# Antibody Fv variants against CsgG

The target is the curli production assembly/transport component CsgG.

Target sequence: MRQFIFCFLLFTQVATATAEVTPSLNSDVIRERFGSYGVEVLSQSDEIRVANLFSGEANSKVSRTLAVTVFVLPRDSRLDASDQVIRAGGSIGASLRTAGFVVDKRVLLDTEVTTGSGFVALSNHTVGTRTQLKTRVYALYAVEGDEAIPYAVIAEAYHPEHAPPPFDERTTDPMLVDSAEKALRHLKTLMQEVAVSPAA

Starting Fv, numbered sequentially along each chain: VH: EVQLVQSGGGLVQPGRSLRLSCTASGFTFSDYRMSWVRQAPGKGLEWVGFILSKDFGYTTEYAASVKGRFTISRDDSKSIAYLQMNSLKTEDTAVYYCTRNEGPFDYWGQGTLVTVSS VL: DVVMTQSPLSLPVTPGEPASISCRSSQSLLYNKGINGLDWYLQKPGQSPQLLIYLASTLFSGVPDRFSGSGSGTDFTLKISRVEAEDVGVYYCMQRLYGFKYTFGPGTKVDIK

Structure prediction before any mutation:
Amino acid sequence: MRQFIFCFLLFTQVATATAEVTPSLNSDVIRERFGSYGVEVLSQSDEIRVANLFSGEANSKVSRTLAVTVFVLPRDSRLDASDQVIRAGGSIGASLRTAGFVVDKRVLLDTEVTTGSGFVALSNHTVGTRTQLKTRVYALYAVEGDEAIPYAVIAEAYHPEHAPPPFDERTTDPMLVDSAEKALRHLKTLMQEVAVSPAA
Amino acid sequence: EVQLVQSGGGLVQPGRSLRLSCTASGFTFSDYRMSWVRQAPGKGLEWVGFILSKDFGYTTEYAASVKGRFTISRDDSKSIAYLQMNSLKTEDTAVYYCTRNEGPFDYWGQGTLVTVSS
Amino acid sequence: DVVMTQSPLSLPVTPGEPASISCRSSQSLLYNKGINGLDWYLQKPGQSPQLLIYLASTLFSGVPDRFSGSGSGTDFTLKISRVEAEDVGVYYCMQRLYGFKYTFGPGTKVDIK
């Protein structure tokens, strides 16, 4: 019986902690490493978006991150404009930054998910079945001044050749753990079968 | 259709043990959190505890009134949640419900009566 | 320790009338602007409880729209716009904001007068 509770604040900072390195977005890392980046929304409801973050052209797309987003509802109205862009197929982080928010991410769970035929197809057969993919479930906040506004909980599975930008801050917020379980369940189902054909 | 079918229960003397079972169908049990809630005769609802899904390490939490005496477990291969009740007291007399925990308790079993009496 | 209270504890109704039930928490249940960690349940006579409303105001799937929830912080209300005979039973609020601990209110018994 194990609990992983980090009730302690993780840190003291080093005195010269600098902002000289702005954390890259996942999209920037994909674009830099694989030469291109796109977002494909595979399905969307009021509560959940499934998106394929890919590299390559339309006939040779390779999924680099498969993302299931569980939106925090009801939404804080300050996020309405960004949400419209996101639900129209926009990148979540980029859309929030364009609206003037700082994006903050806090880990709820690090795990692995096993591939089935769904991810094999999305990765253009660069990954086989029964492959363990590193998977991170995190809460995403839009920060305005001193206030961190929760927007979504996101479960992301990563192609074995992809390493997303790191982030260390963690949370055990019970309201967000509910959404984390939901996001991960959808991700597991998606791994075994593609629920929606890729759009042309 | 989501169903939670409970079994176990009955009359026992103080200090003895019982195990309640809750069999789930209509959903992928291993992906869901489960709670137990009890209701003493003529009284309101009291949360007993929960067990998280496998991916969250099967972590459990308990109400103070039962902590150290009750143990929640699950067998995902059989889709069964268990409530092991040890060192039973007369105050534990209640109908015990299993419920699927999505944050709110969205689906409930039919309830199982446990009577603790000399 | 969060203490939940409800009023009234007993509410006689006539079918067709509106009904209103209050729930109060000793501590704020406001998680975020617009989000409160409060749910509502109905236990009909001889039945298991059933979820009606979660996060103060969101109706659970299949629940009739004559039910609504409102409130924020420490004060919450469940309303039935037009009571039907099948709505009799005990209504419970429950908080789920503080530390994976769940606290039910004492219940409000709705009966036909």

All structures and outcomes below are computed rather than measured, and real binding may differ.

## Variant 1

Against the target, the VH Phe56Tyr, VL Tyr31Met form is predicted to perform far worse than the starting design. Originally, VH Phe56 rests against target Leu109, Val177, Ala180 and Glu181, while VL Tyr31 hydrogen-bonds to target Asp173 and contacts Met175. The variant cannot be placed reliably, leaving its contacts and each mutation's role unknown.

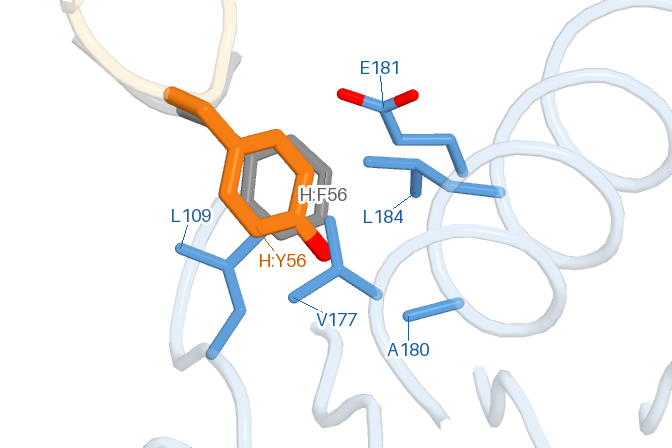
VH Phe56Tyr near target Leu109, Val177 and Glu181, with the old side chain gray, the new one orange and target residues blue. These views use one predicted model apiece and draw its polar contacts as dashes; the description keeps to bonds found in a majority of the models.

## Variant 2

VL Lys33Arg with VL Gly34Thr gives a better predicted binder, and both are carried forward. In CDR-L1, Arg33 remains near the like-charged target Arg78 but adds a salt bridge to target Glu147. Where glycine only grazes target Pro74, VL Thr34 hydrogen-bonds to its backbone and contacts target Asp76. Either mutation could supply the gain.

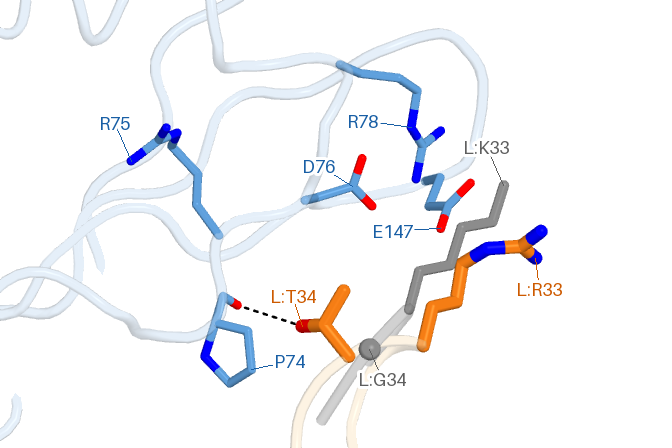
VL Lys33Arg and Gly34Thr with target Pro74, Asp76, Arg78 and Glu147.

## Variant 3

For VH Leu52Phe, predicted binding improves greatly relative to the running best, and the mutation is kept. This CDR-H2 leucine scarcely reaches target Glu181, whereas phenylalanine lies against both Val177 and Glu181 on the target helix, probably filling spare space. VH Asp55 also gains a hydrogen bond to target Thr111, while VH Phe56 loses contact with target Val177.

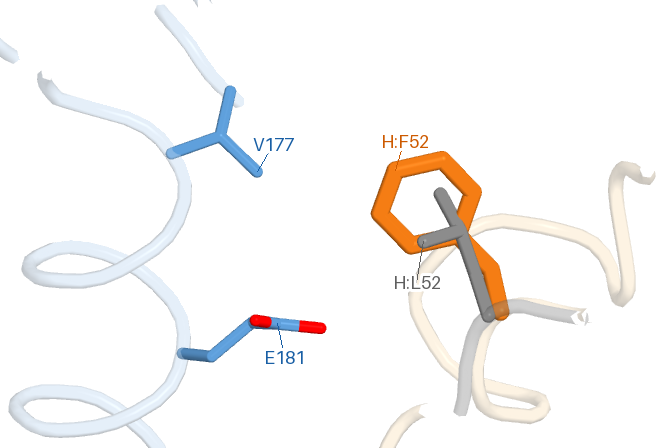
VH Leu52Phe with target Val177 and Glu181, the old binder overlaid on the new pose.

## Variant 4

With VH Asp55Tyr, VL Tyr31Ile and VL Phe100Val applied, binding is expected to be greatly reduced. In the running best, VH Asp55 bonds to target Thr111 and Lys188, VL Tyr31 bonds to target Asp173, and VL Phe100 covers target Pro174 and Val177. No dependable pose emerges, so the loss of these interactions is only a plausible cause.

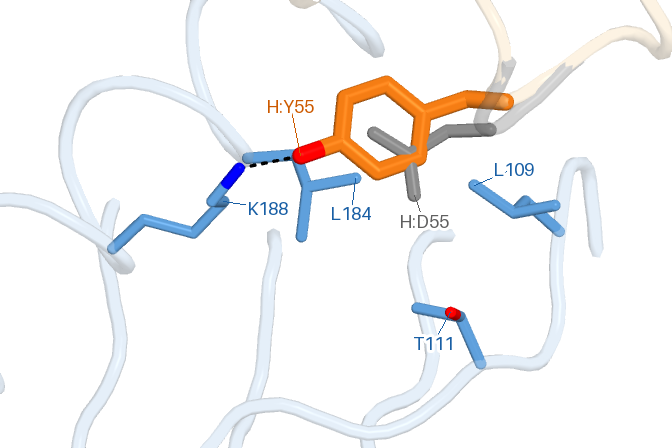
VH Asp55Tyr beside target Thr111, Leu184 and Lys188.

## Variant 5

Computed against the running best, VH Phe52Tyr is negative for binding. The ring keeps its contact with target Val177 but not Glu181. The bond from VH Asp55 to target Thr111 and the contact of VL Tyr31 with target Leu176 also disappear. The added hydroxyl may fit poorly against the helix.

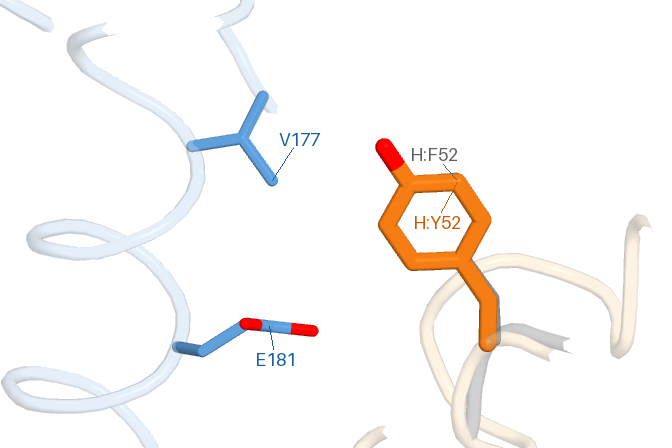
VH Phe52Tyr with target Val177 and Glu181.

## Variant 6

VH Tyr58Asp, VH Glu102Asp and VL Tyr98His versus the running best: much weaker predicted binding. VH Asp102 preserves the salt bridge to target Arg185, and the other two positions make no lasting target contact before or after. VH Phe52 loses target Val177, while VH Ser53 gains a hydrogen bond to target Glu181. These changes do not readily explain so large a decline.

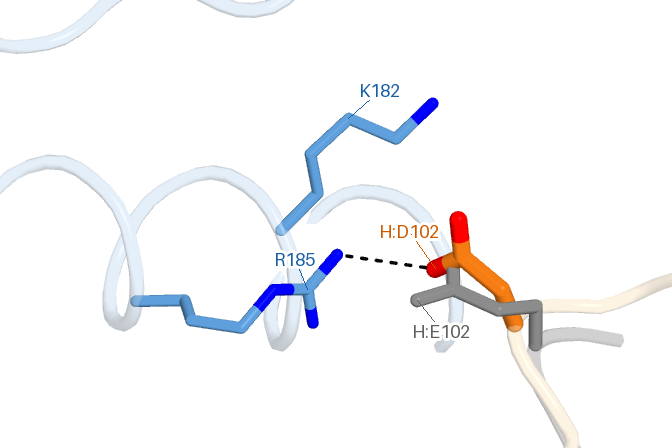
VH Glu102Asp near target Lys182 and Arg185.

## Variant 7

The VL Tyr31Asn, VL Thr34Arg form is modelled to perform far worse than the running best. VL Asn31 only brushes target Asp173 and Met175, losing the tyrosine's hydrogen bond and packing. VL Arg34 trades the backbone bond to target Pro74 for salt bridges with Asp76 and Glu147, but approaches the target's positive Arg78. The pose shifts, and the new ion pairs apparently fail to compensate.

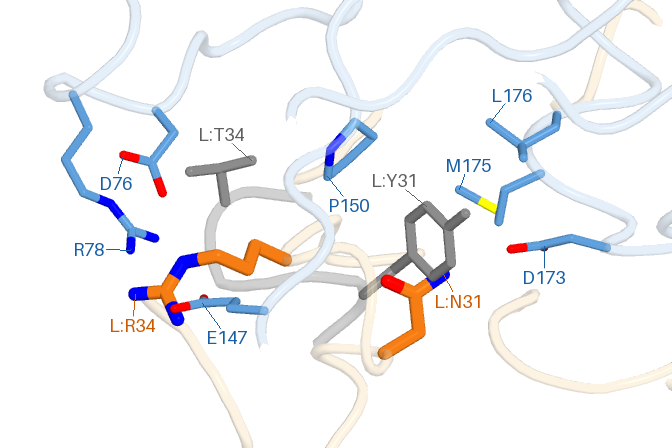
VL Tyr31Asn and Thr34Arg with target Asp76, Arg78, Glu147, Asp173 and Met175.

## Variant 8

VH Gly103Ala gives essentially no change in predicted binding and is not kept. The CDR-H3 glycine just reaches target Asp178, and alanine makes no consistent contact. VH Asp31 gains a backbone hydrogen bond to target Arg185, without evident benefit.

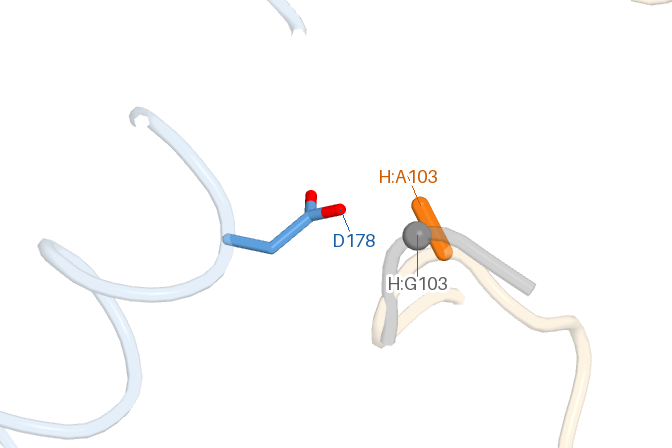
VH Gly103Ala near target Asp178.

## Variant 9

For VL Arg33Ile, predicted binding deteriorates relative to the running best. Isoleucine contacts target Glu147 and Ile149 and removes the like charge near target Arg78, but forfeits the Glu147 salt bridge. That ion pair seems worth more than the packing and relieved repulsion together.

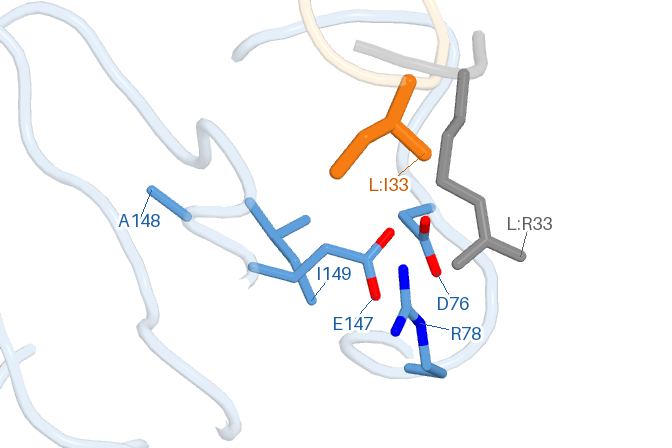
VL Arg33Ile with target Arg78, Glu147 and Ile149.

## Variant 10

With VL Tyr31Trp, Arg96Lys and Phe100Glu applied, binding is expected to be reduced. VL Trp31 retains the tyrosine's interactions and adds target Pro150, and VL Lys96 preserves the salt bridge to target Asp178. VL Glu100, however, abandons target Pro174 and Val177. Putting a charge by this nonpolar patch is the likeliest cause, although it is not tested alone.

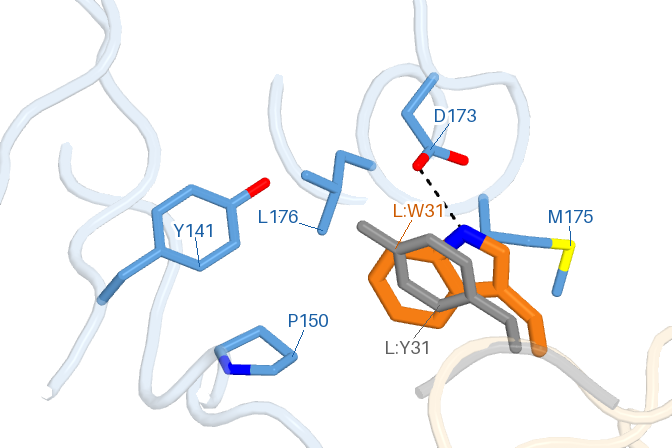
VL Tyr31Trp beside target Pro150, Asp173, Met175 and Leu176.

## Variant 11

Computed against the running best, VL Tyr31His is roughly neutral for binding, and tyrosine stays. Histidine keeps the hydrogen bond to target Asp173 and the Met175 contact, but loses Leu176. VL Asn32 gains a hydrogen bond to target Asp173, and VL Arg33 a salt bridge to target Asp76. A smaller hydrogen-bonding ring appears adequate here.

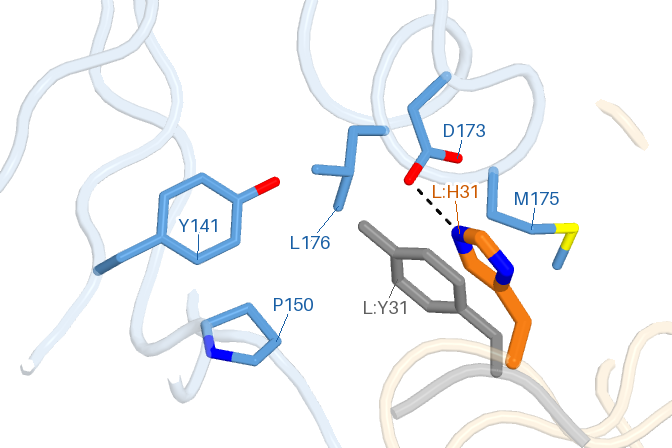
VL Tyr31His with target Asp173, Met175 and Leu176.

## Variant 12

VL Asn32Ile versus the running best: much weaker in the prediction. Both side chains sit against target Pro150. Elsewhere, VH Asp55 loses its bond to target Thr111 and VH Phe56 regains target Val177. The contacts leave the size of the drop unexplained, though this loop position may tolerate a bulky nonpolar residue poorly.

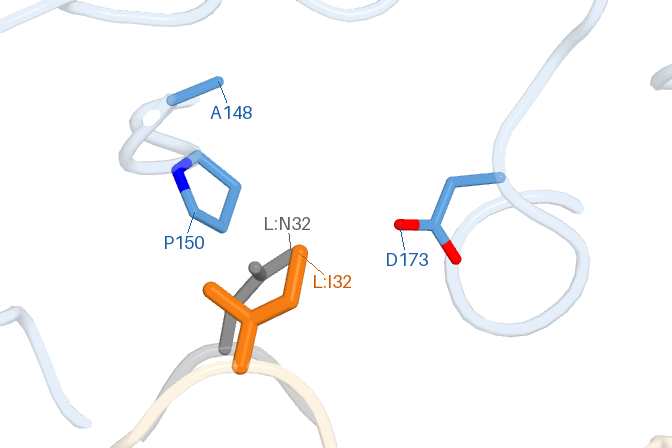
VL Asn32Ile near target Ala148, Pro150 and Asp173.

## Variant 13

The form carrying VL Ile35Leu, Leu97Ile and Phe100Arg is predicted to perform worse than the running best. VL Leu35 keeps the contact with target Val72, but VL Ile97 largely withdraws from target Met175. VL Arg100 leaves target Pro174 and Val177 and merely skims Thr172. Diminished nonpolar packing by CDR-L3 probably contributes, though no single mutation can be blamed.

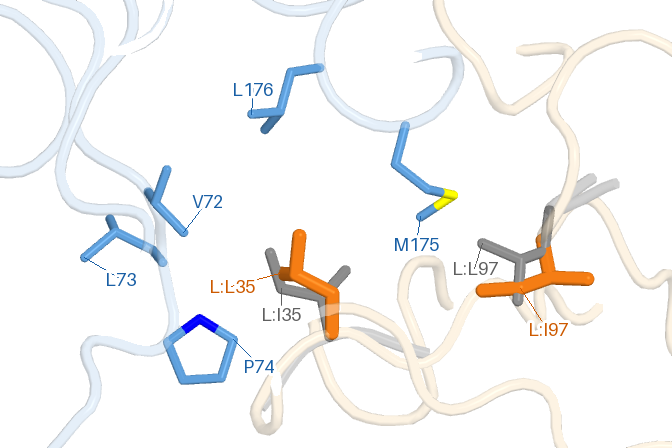
VL Ile35Leu and Leu97Ile with target Val72, Pro74 and Met175.

## Variant 14

VH Phe56Asn gives a worse predicted binder. The phenyl ring spans target Leu109 on a strand and Glu181 on the helix, whereas asparagine hardly reaches either. The small polar amide seems unable to replace this broad contact.

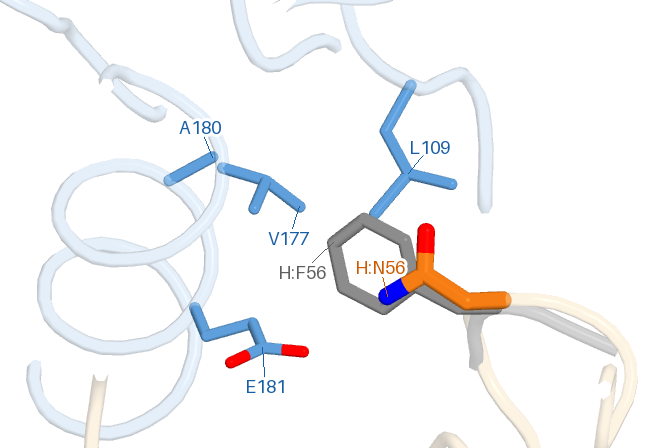
VH Phe56Asn beside target Leu109, Val177, Ala180 and Glu181.

## Variant 15

For VH Gly57Leu with VL Thr34Arg, modelled binding deteriorates sharply. VH position 57 has no stable target contact in either form. VL Arg34 forms a salt bridge with target Asp76 but loses the threonine's hydrogen bond and packing at target Pro74. That loss recalls variant 7, although replacing glycine could also strain CDR-H2.

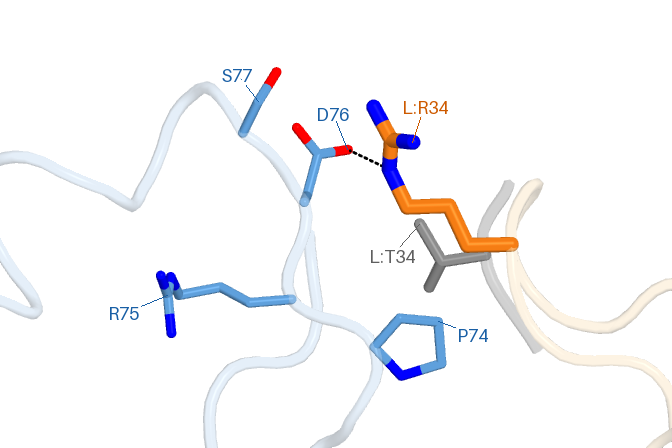
VL Thr34Arg with target Pro74, Arg75 and Asp76.

## Variant 16

With VH Asp55Arg and Tyr58Asp applied, binding is expected to fall steeply. VH Arg55 hydrogen-bonds to the backbone of target Glu112 instead of to Thr111, and turns the salt bridge with target Lys188 into a meeting of like charges. Repulsion is a plausible cause. However, VH Tyr58Asp, despite lacking persistent target contact, also occurs in variant 6 and may contribute.

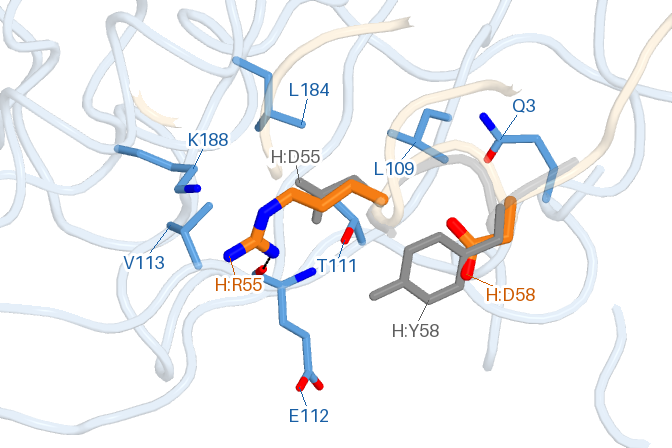
VH Asp55Arg and Tyr58Asp with target Thr111, Glu112, Leu184 and Lys188.

## Variant 17

Computed against the running best, VH Tyr32Trp, VH Asn101Gln and VL Asn32Thr together are positive for binding, and all are kept. VH Trp32 and VL Thr32 preserve packing against target Arg185 and Pro150, respectively, while VH Gln101 gives up a marginal contact with target Glu181. Elsewhere, VH Glu102 gains packing and a salt bridge with target Lys182, and VL Arg33 settles against target Arg78. The benefit may therefore be indirect and cannot be assigned to one mutation.

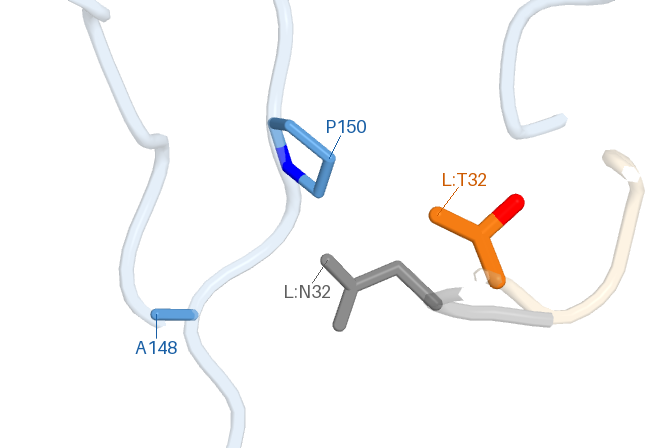
VL Asn32Thr near target Ala148 and Pro150.

## Final design and interface preferences

Variant 17 is the overall best, with a confidently modelled interface and far better predicted binding than the start. It carries VH Tyr32Trp, Leu52Phe and Asn101Gln, and VL Asn32Thr, Lys33Arg and Gly34Thr.

Final sequence: VH: EVQLVQSGGGLVQPGRSLRLSCTASGFTFSDWRMSWVRQAPGKGLEWVGFIFSKDFGYTTEYAASVKGRFTISRDDSKSIAYLQMNSLKTEDTAVYYCTRQEGPFDYWGQGTLVTVSS VL: DVVMTQSPLSLPVTPGEPASISCRSSQSLLYTRTINGLDWYLQKPGQSPQLLIYLASTLFSGVPDRFSGSGSGTDFTLKISRVEAEDVGVYYCMQRLYGFKYTFGPGTKVDIK

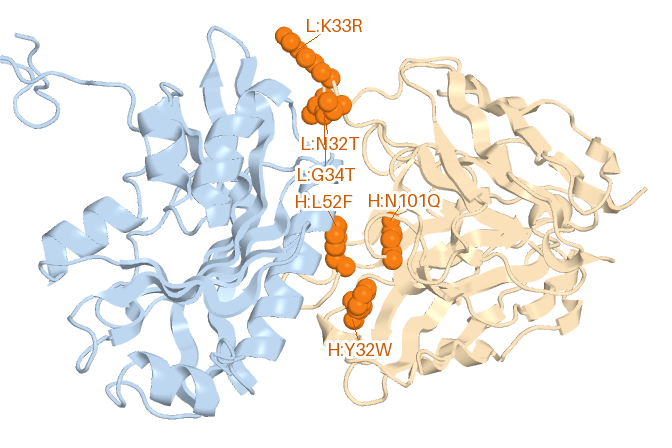
The final complex, with the target pale blue, the binder pale orange and side chains differing from the start as orange spheres.

The predictions favor complementary charges along the target helix. VH Arg33 and VL Arg96 meet target Asp178, with the former also reaching Glu181. VH Glu102 pairs with target Lys182 and Arg185, and VH Asp31 and Asp55 with target Lys188. Phenylalanine is favored for packing at VH 52 and 56, and combined mutations suggest retaining VL Leu97 and Phe100 against target Met175 and Pro174.

In CDR-L1, the predictions favor a hydrogen-bonding ring at VL 31 for target Asp173, a small polar residue at VL 32, arginine at VL 33 for target Glu147, and probably threonine at VL 34 for the target Pro74 backbone.

They disfavor tyrosine at VH 52, asparagine at VH 56 and isoleucine at VL 32 or 33. On the less certain evidence of combined mutations, they also argue against losing the acid at VH 55, aspartate at VH 58, arginine at VL 34 and a charged residue at VL 100.